# Reading a nanobody interface on a LuxR family regulator

An exposed phenylalanine, sitting in a loop beside a helix that carries both positive and negative charge, dominates this binding site. The target is a LuxR family transcriptional regulator from Nocardiaceae, and the binder is a nanobody. Every structure and every binding outcome described here was computed, not measured in a laboratory.

Target sequence: MTTTTRRRPDQDGSATVRTDGHTDSTTYQRPSLTVREIEVLISWFRCDSKPAVAASMFLSLGTVNTHLTRIRQKYAAVGRPAPTKASLVARALQDGLIDIDEL

Starting nanobody: EVQLVESGGGLVQPGGSLRLSCAASGRTFSLYKMGWFRQAPGQEREFVALIYVESGYTDYSDSAKGRFTISRDNAKNTVYLQMNSLKPEDTGVYFCAAQLIDNLLVVYWGQGTQVTVSS

In silico complex, binder last:
């Protein structure tokens, strides 16, 4: 990655060939989310509010908040912070936890 | 499948008390997380209290802490919500809820019991 910040030819003289165009795009480091954390996350994307998540999953509001905080901490720990609902949606899409049609 | 029947709602003055009951049908009562949600007119249904029937672990909303107590009677397959120091903002329909501890996708609901706190 750092090498690609500058589009300089390699020193060995094969400067114009780039083989990284077909790199697997799933190189993101994934946080170790529990099954329950994934379920809370997906429910939160489908709900208009945290109380609605609590009702749909039969959790206390405090438990919903705790799970979301842990999810955010885990994403930050792998260098992919997600401080907003929108950024969490982006992370979940990147990681294949949801399809955009499921939202 | 479990069926839940709430009772014990009614009209009470501010500062009063009520005890709600939720009778659960079925022979797997100990495998449930059970609890209470409430809904005021025009509001979302909000969490009040829960109990894991087997372990007795409980949790409460901030508004319920210190005033409400959830408990169970395993012999009667019944969960109770003792509500003390009631306030007008506690007014609403109180719904019993149940979920198998290993089936997080399905929540069973009762029909609700009305609680009205009014002078």
């Amino acid at each position: 990655m750092t090498t690609t910040t500058r589009r300089r030819p390699d020193q060995d003289g094969s400067a114009t060939v780039r083989t990284d165009g077909h790199t697997d795009s799933t190189t993101y480091q994934r946080p170790s989310l529990t099954v329950r954390e994934i379920e809370v996350l997906i429910s939160w994307f489908r709900c208009d509010s945290k109380p609605a998540v609590a009702a749909s999953m039969f959790l206390s509001l405090g438990t919903v908040n705790t799970h979301l905080t842990r999810i955010r901490q885990k994403y930050a720990a792998v260098g992919r912070p997600a401080p907003t609902k929108a950024s969490l949606v982006a992370r979940a899409l990147q990681d294949g936890l949801i399809d955009i049609d499921e939202l | 499948e479990v069926q839940l029947v709430e009772s014990g709602g009614g009209l009470v003055q501010p500062g009063g008390s009520l005890r709600l009951s939720c009778a659960a049908s079925g022979r797997t009562f100990s495998l449930y997380k059970m609890g209470w949600f409430r809904q005021a007119p025009g509001q979302e249904r909000e969490f009040v209290a829960l109990i894991y029937v087997e372990s007795g672990y409980t949790d409460y909303s901030d508004s319920a802490k210190g005033r409400f107590t959830i408990s169970r009677d395993n012999a009667k397959n019944t969960v109770y919500l003792q509500m003390n120091s009631l306030k007008p903002e506690d007014t609403g329909v109180y719904f019993c809820a149940a979920q198998l501890i290993d089936n997080l996708l399905v929540v069973y609901w009762g029909q609700g019991t009305q609680v009205t706190v009014s002078s």

Residues in both chains are numbered sequentially along the sequence shown, not by an antibody numbering scheme.

The phenylalanine is the target's F58. In the starting model, the binder surrounded it with K33 from CDR1, L50 from CDR2, A97, Q99 and V107 from CDR3, and the framework residue F37. K33 also hydrogen-bonded to the backbone of F58. Around this center, the binder's E44 and D59 hydrogen-bonded to the target's S49 and S60, F47 rested against S60, and W109 lay against A55. The target's charged helix, with R36 and E39, ran close to the middle of CDR3.

## The middle of CDR3 and the charged helix

Trial 1 made the mutation L104R in the binder's CDR3. Predicted affinity was higher, and R104 became part of the running best. The original L104 had only grazed the target's R36 and E39. R104 formed a salt bridge with E39 and lay along R36, although that put two positive charges near each other. The likely reason for the gain is that a charged side chain suits a charged helix better than a greasy one does.

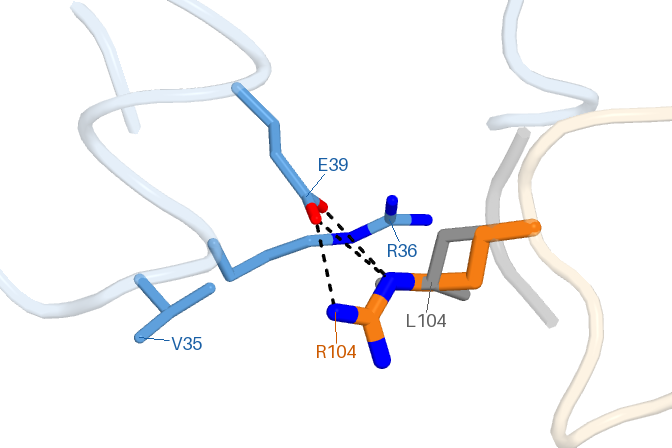
The L104R mutation, with the old side chain in gray, the new one in orange and the target's V35, R36 and E39 in blue. Dashes in these pictures mark polar contacts in a single prediction; only those that persist from model to model count as bonds in the text.

Trial 2 made R104E at the same position, reversing the charge. Predicted affinity was about the same, so the running best kept R104. The contacts swapped partners: E104 formed its salt bridge with the target's R36 and now sat near the like charge of E39. Because the helix offers both charges, each side chain probably gains one attraction and pays with one repulsion.

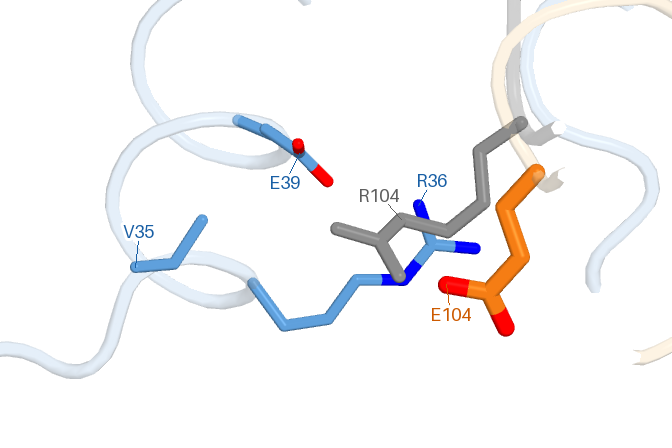
The R104E mutation beside the target's V35, R36 and E39.

Trial 3 combined L50N in CDR2 with A98V and R104F in CDR3. The variant was predicted to bind much more weakly, and the running best was unchanged. Before the mutations, L50 lay against F58, A98 lightly touched it, and R104 held its salt bridge with E39. The model gave no reliable placement for the variant, so there are no new contacts to read. N50 is polar where L50 met an aromatic ring, and F104 cannot form a salt bridge; either change may have contributed, but the trial cannot separate them.

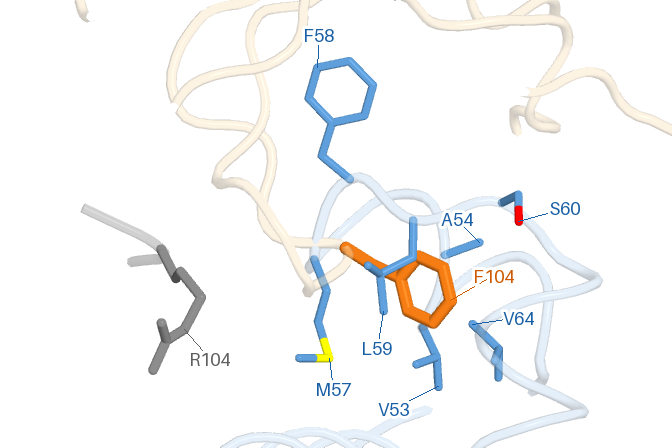
The R104F mutation, with the variant laid onto the earlier design's pose, near the target's V53, A54, M57, F58, L59, S60 and V64.

Trial 4 brought together A97V, A98Y and R104H, all in CDR3. Predicted affinity fell sharply, and all three mutations were set aside. A97 had lain directly against F58, with A98 at its margin and R104 paired with E39. Again the binder could not be placed with confidence. Two of the changes added bulk close to F58, which is a plausible cause, but the histidine came with them and no single mutation can be blamed.

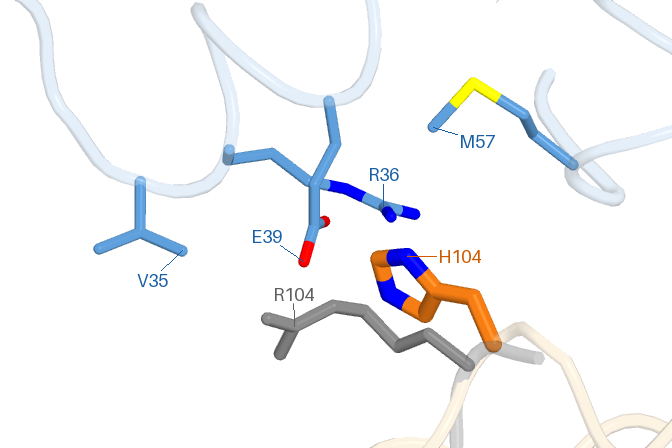
The R104H mutation, with the variant laid onto the earlier design's pose, near the target's V35, R36, E39 and M57.

Trial 5 combined A98V, N103D and L105Y. The modelled interface improved, and all three mutations were carried forward. V98 touched F58 as lightly as A98 had, and position 103 still had no steady partner on the target. The visible change was at position 105, where L105 had made no lasting contact and Y105 hydrogen-bonded to the target's E39. Tyrosine's polar hydroxyl may explain part of the gain, but the three mutations were not tested apart.

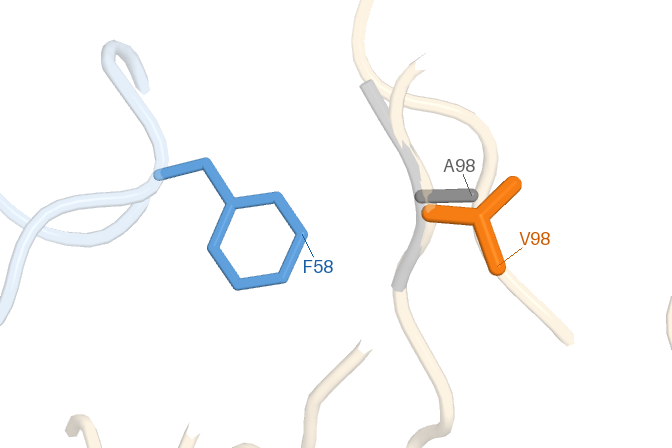
The A98V mutation next to the target's F58.

Trial 6 joined G35E in CDR1 to A97P and Y105Q in CDR3. Predicted affinity was much lower, and the running best stayed as it was. The binder settled in a different pose. There, E35 formed salt bridges with the target's R6 and R7, P97 lost the contact that A97 had made with F58, and Q105 lay against T19 instead of bonding to E39. The new salt bridges evidently did not make up for the original arrangement in the prediction, though which mutation displaced the binder remains unknown.

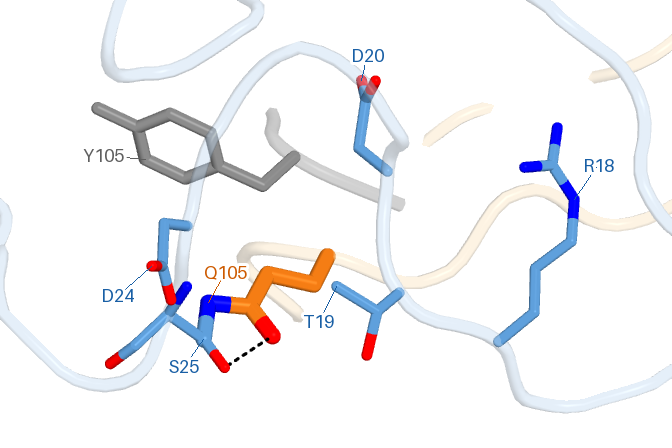
The Y105Q mutation, with the old binder laid onto the new pose, near the target's R18, T19, D20, D24 and S25.

## The surface around F58

Trial 7 changed three residues at once: K33V and G35W in CDR1, and D59Q in CDR2. The variant was predicted to bind far more weakly, and none of the mutations was kept. K33 had both lain against F58 and hydrogen-bonded to its backbone, G35 had sat at the edge of that ring, and D59 had hydrogen-bonded to S60. No dependable pose emerged for the variant. Valine cannot replace lysine's hydrogen bond, and tryptophan is far larger than glycine, so both are reasonable suspects, but their effects cannot be untangled here.

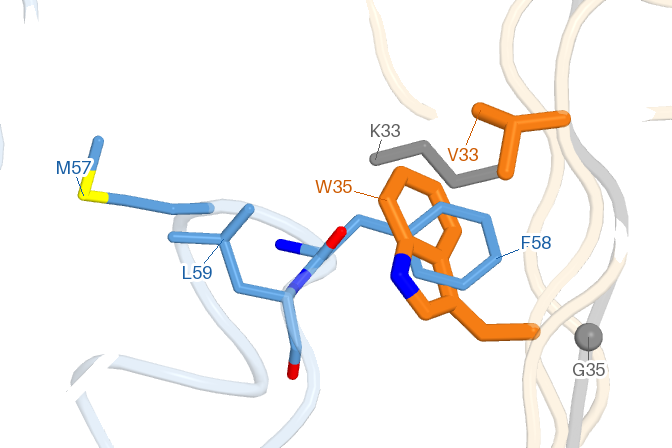
The K33V and G35W mutations, with the variant laid onto the earlier design's pose, near the target's M57, F58 and L59.

Trial 8 made A97I alone. Predicted affinity decreased by a large margin, and A97 was retained. This alanine sat directly against F58, and with isoleucine in its place the model lost its confident placement. As the only change, the mutation can be held responsible for the predicted loss. The probable reason is size: the larger side chain seems to need room that the close contact with F58 does not leave.

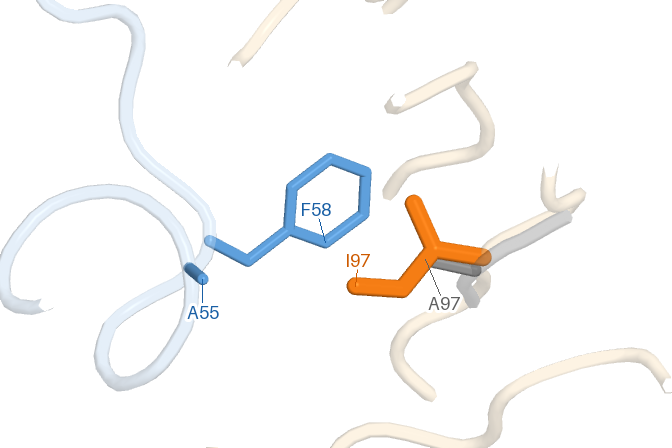
The A97I mutation near the target's A55 and F58.

Trial 9 made K33F alone. The modelled interface deteriorated badly, and K33 stayed. Phenylalanine might seem a natural partner for another aromatic ring, yet the model found no trustworthy pose. K33 had given F58 two things, contact along its chain and a hydrogen bond to its backbone. Phenylalanine has no polar group with which to make that bond, which may be why it was a poor substitute.

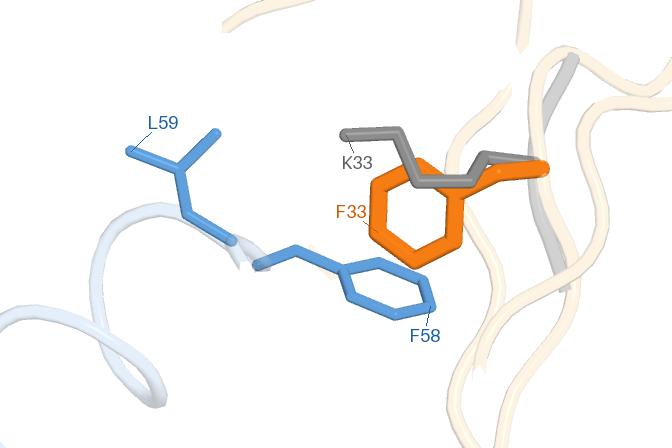
The K33F mutation, with the variant laid onto the earlier design's pose, near the target's F58 and L59.

## The later part of CDR3 and its surroundings

Trial 10 made V106T alone. Predicted affinity increased, and T106 joined the running best. V106 had made no steady contact, whereas T106 touched the target's T4 and hydrogen-bonded to R6. The pose also shifted, bringing a salt bridge between D103 and R6, contact between L50 and L59, and a hydrogen bond from the backbone of L4 to T2. Threonine is similar in size to valine but has a hydroxyl, so the added polarity probably helped it suit this polar stretch of the target.

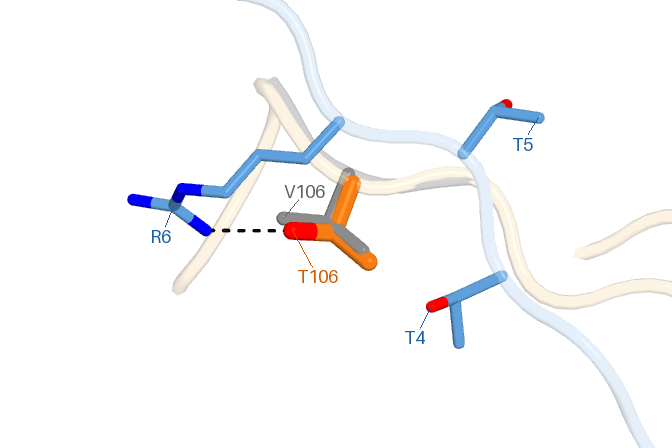
The V106T mutation, with the old binder laid onto the new pose, near the target's T4, T5 and R6.

Trial 11 made S55N in CDR2. Predicted affinity was essentially unchanged, and S55 remained. Neither S55 nor N55 made steady contact with the target. The framework residue F47 did gain contact with L59, but this brought no clear predicted benefit. Exchanging one small polar side chain for another away from the interface would be expected to matter little.

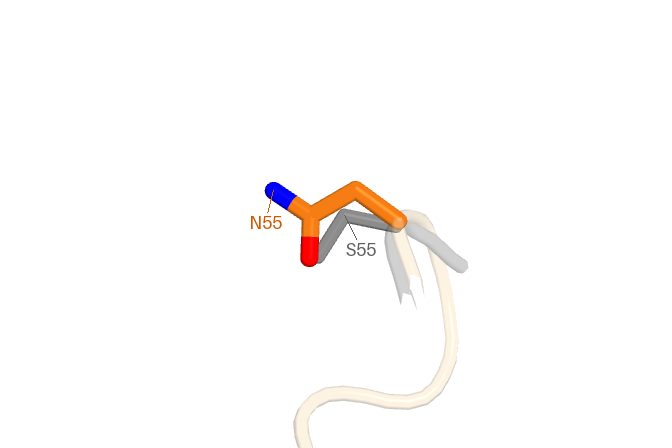
The S55N mutation, with no target residue close enough to be drawn.

Trial 12 combined Y32D in CDR1, S55N in CDR2 and L100R in CDR3. This variant was predicted to bind more tightly, and all three mutations entered the running best. None of the three positions touched the target steadily, before or after. The gains lay elsewhere: F47 met L59, R104 formed a salt bridge with E39, and Q111 hydrogen-bonded to the backbone of M1. Since S55N alone had made no clear difference, it seems unlikely to account for the result by itself, but the contacts do not show how the other two, or the combination, produced it.

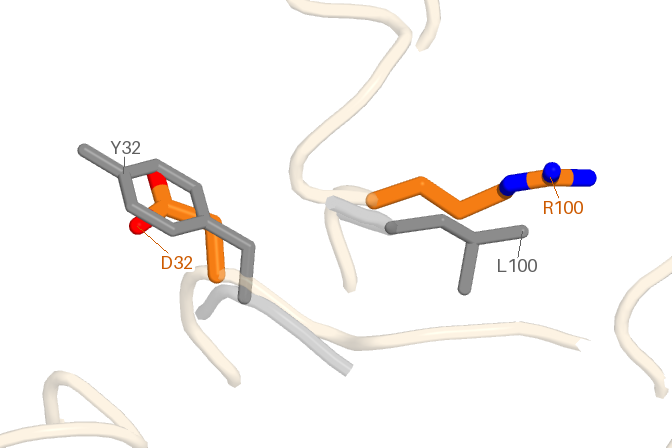
The Y32D and L100R mutations, with no target residue close enough to be drawn.

Trial 13 combined E54D in CDR2 with R104L and Y105L in CDR3. Predicted affinity dropped steeply, and the running best kept its residues. By this stage, R104 held a salt bridge with E39 and a backbone hydrogen bond to R7, while Y105 lay across R6, R7 and P9 and paired with R7 backbone to backbone. L104 kept only a backbone hydrogen bond, now to R36, and L105 rested against E39. Contacts from L4 to T2, D103 to R6 and T106 to T4 also disappeared. Leucine offers neither charge nor polarity, a likely handicap here, although the two leucines were not tested separately and E54 had no steady contact to lose.

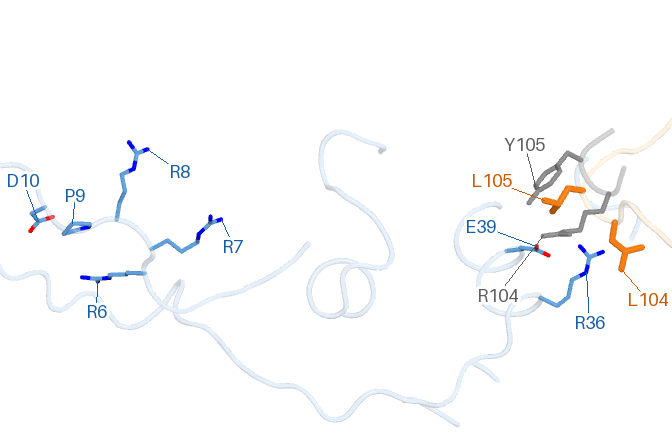
The Y105L and R104L mutations near the target's R6, R7, R8, P9, D10, R36 and E39.

Trial 14 joined G35Q in CDR1 to Y105K and V107P in CDR3. The variant was predicted to bind much more weakly, and nothing was carried forward. V107 had lain against F58 and paired with T5 through the backbone, Y105 had covered R6, R7 and P9, and G35 had sat beside F58. The model offered no secure placement for the changed binder. Lysine would bring positive charge towards arginines, a possible penalty, but the other two mutations could matter as much.

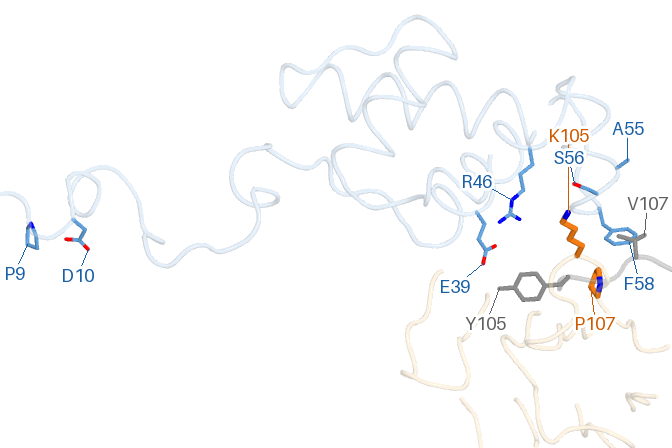
The Y105K and V107P mutations near the target's P9, D10, E39, R46, A55, S56 and F58.

## CDR1 and CDR2 beside F58

Trial 15 made G35E alone. Predicted affinity was far lower, and G35 was kept. Glycine had only skimmed F58, and no credible pose was found with glutamate there. Having no side chain, glycine probably leaves space that the larger, charged glutamate would fill.

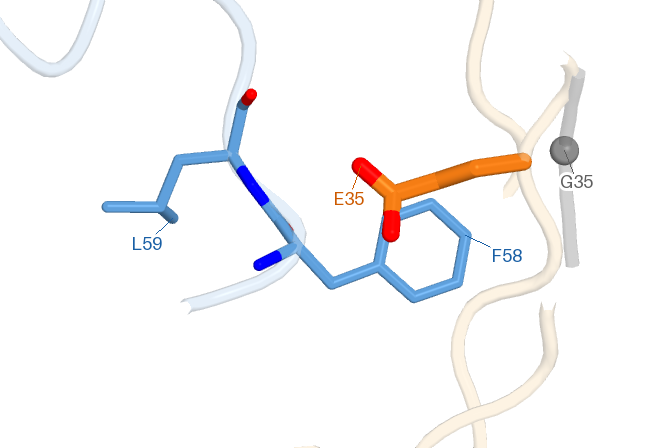
The G35E mutation, with the variant laid onto the earlier design's pose, near the target's F58 and L59.

Trial 16 made L50F alone. Predicted affinity was lower, though this was not one of the large losses, and L50 stayed. F50 still lay against F58, but Y105 lost its contact with R6. The larger ring may have disturbed the fit slightly, even though the direct contact survived.

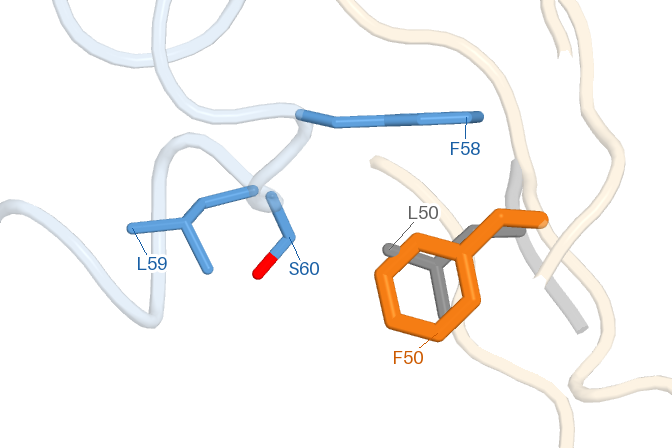
The L50F mutation near the target's F58, L59 and S60.

The overall best design was therefore the one reached in trial 12. It combined Y32D, S55N, A98V, L100R, N103D, L104R, L105Y and V106T, and its predicted affinity was far higher than that of the starting nanobody.

Final nanobody: EVQLVESGGGLVQPGGSLRLSCAASGRTFSLDKMGWFRQAPGQEREFVALIYVENGYTDYSDSAKGRFTISRDNAKNTVYLQMNSLKPEDTGVYFCAVQRIDDRYTVYWGQGTQVTVSS

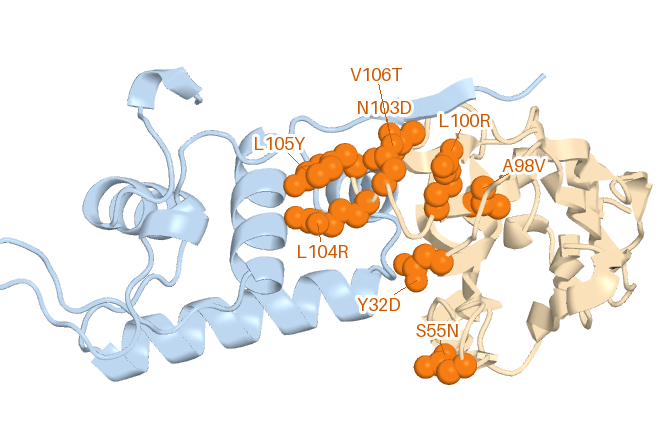
The whole final complex, with the target in pale blue, the binder in pale orange and the side chains that differ from the start as orange spheres.

## What this target wants from a binder

The predictions favor a close, mostly nonpolar surround for the target's F58. At binder position 97 they favor alanine: isoleucine alone was strongly unfavorable, and valine and proline appeared only in combinations that did poorly. Position 35 favors glycine, since glutamate alone fared badly and tryptophan and glutamine did no better in company. Position 50 suits leucine; phenylalanine was a milder setback, and asparagine was tried only within a poor combination. Position 33 is the polar exception, where lysine both covers F58 and bonds to its backbone.

Beside the charged helix, position 104 wants charge. Arginine was favored over leucine, and glutamate matched arginine when tested in an early design. Along the target's first residues, T2 to R7, the predictions favor threonine over valine at position 106. They also support D103 and Y105, with its broad contact across R6, R7 and P9, but with less certainty because those mutations arrived together with A98V. The benefit of Y32D, S55N and L100R belongs to the set, not to any one of them.

What the predictions advise against is added bulk at positions 97 and 35, the loss of lysine at position 33, and an uncharged side chain at position 104. Proline at position 107 also deserves caution, because V107 pairs with T5 through its backbone, though its own effect was never isolated.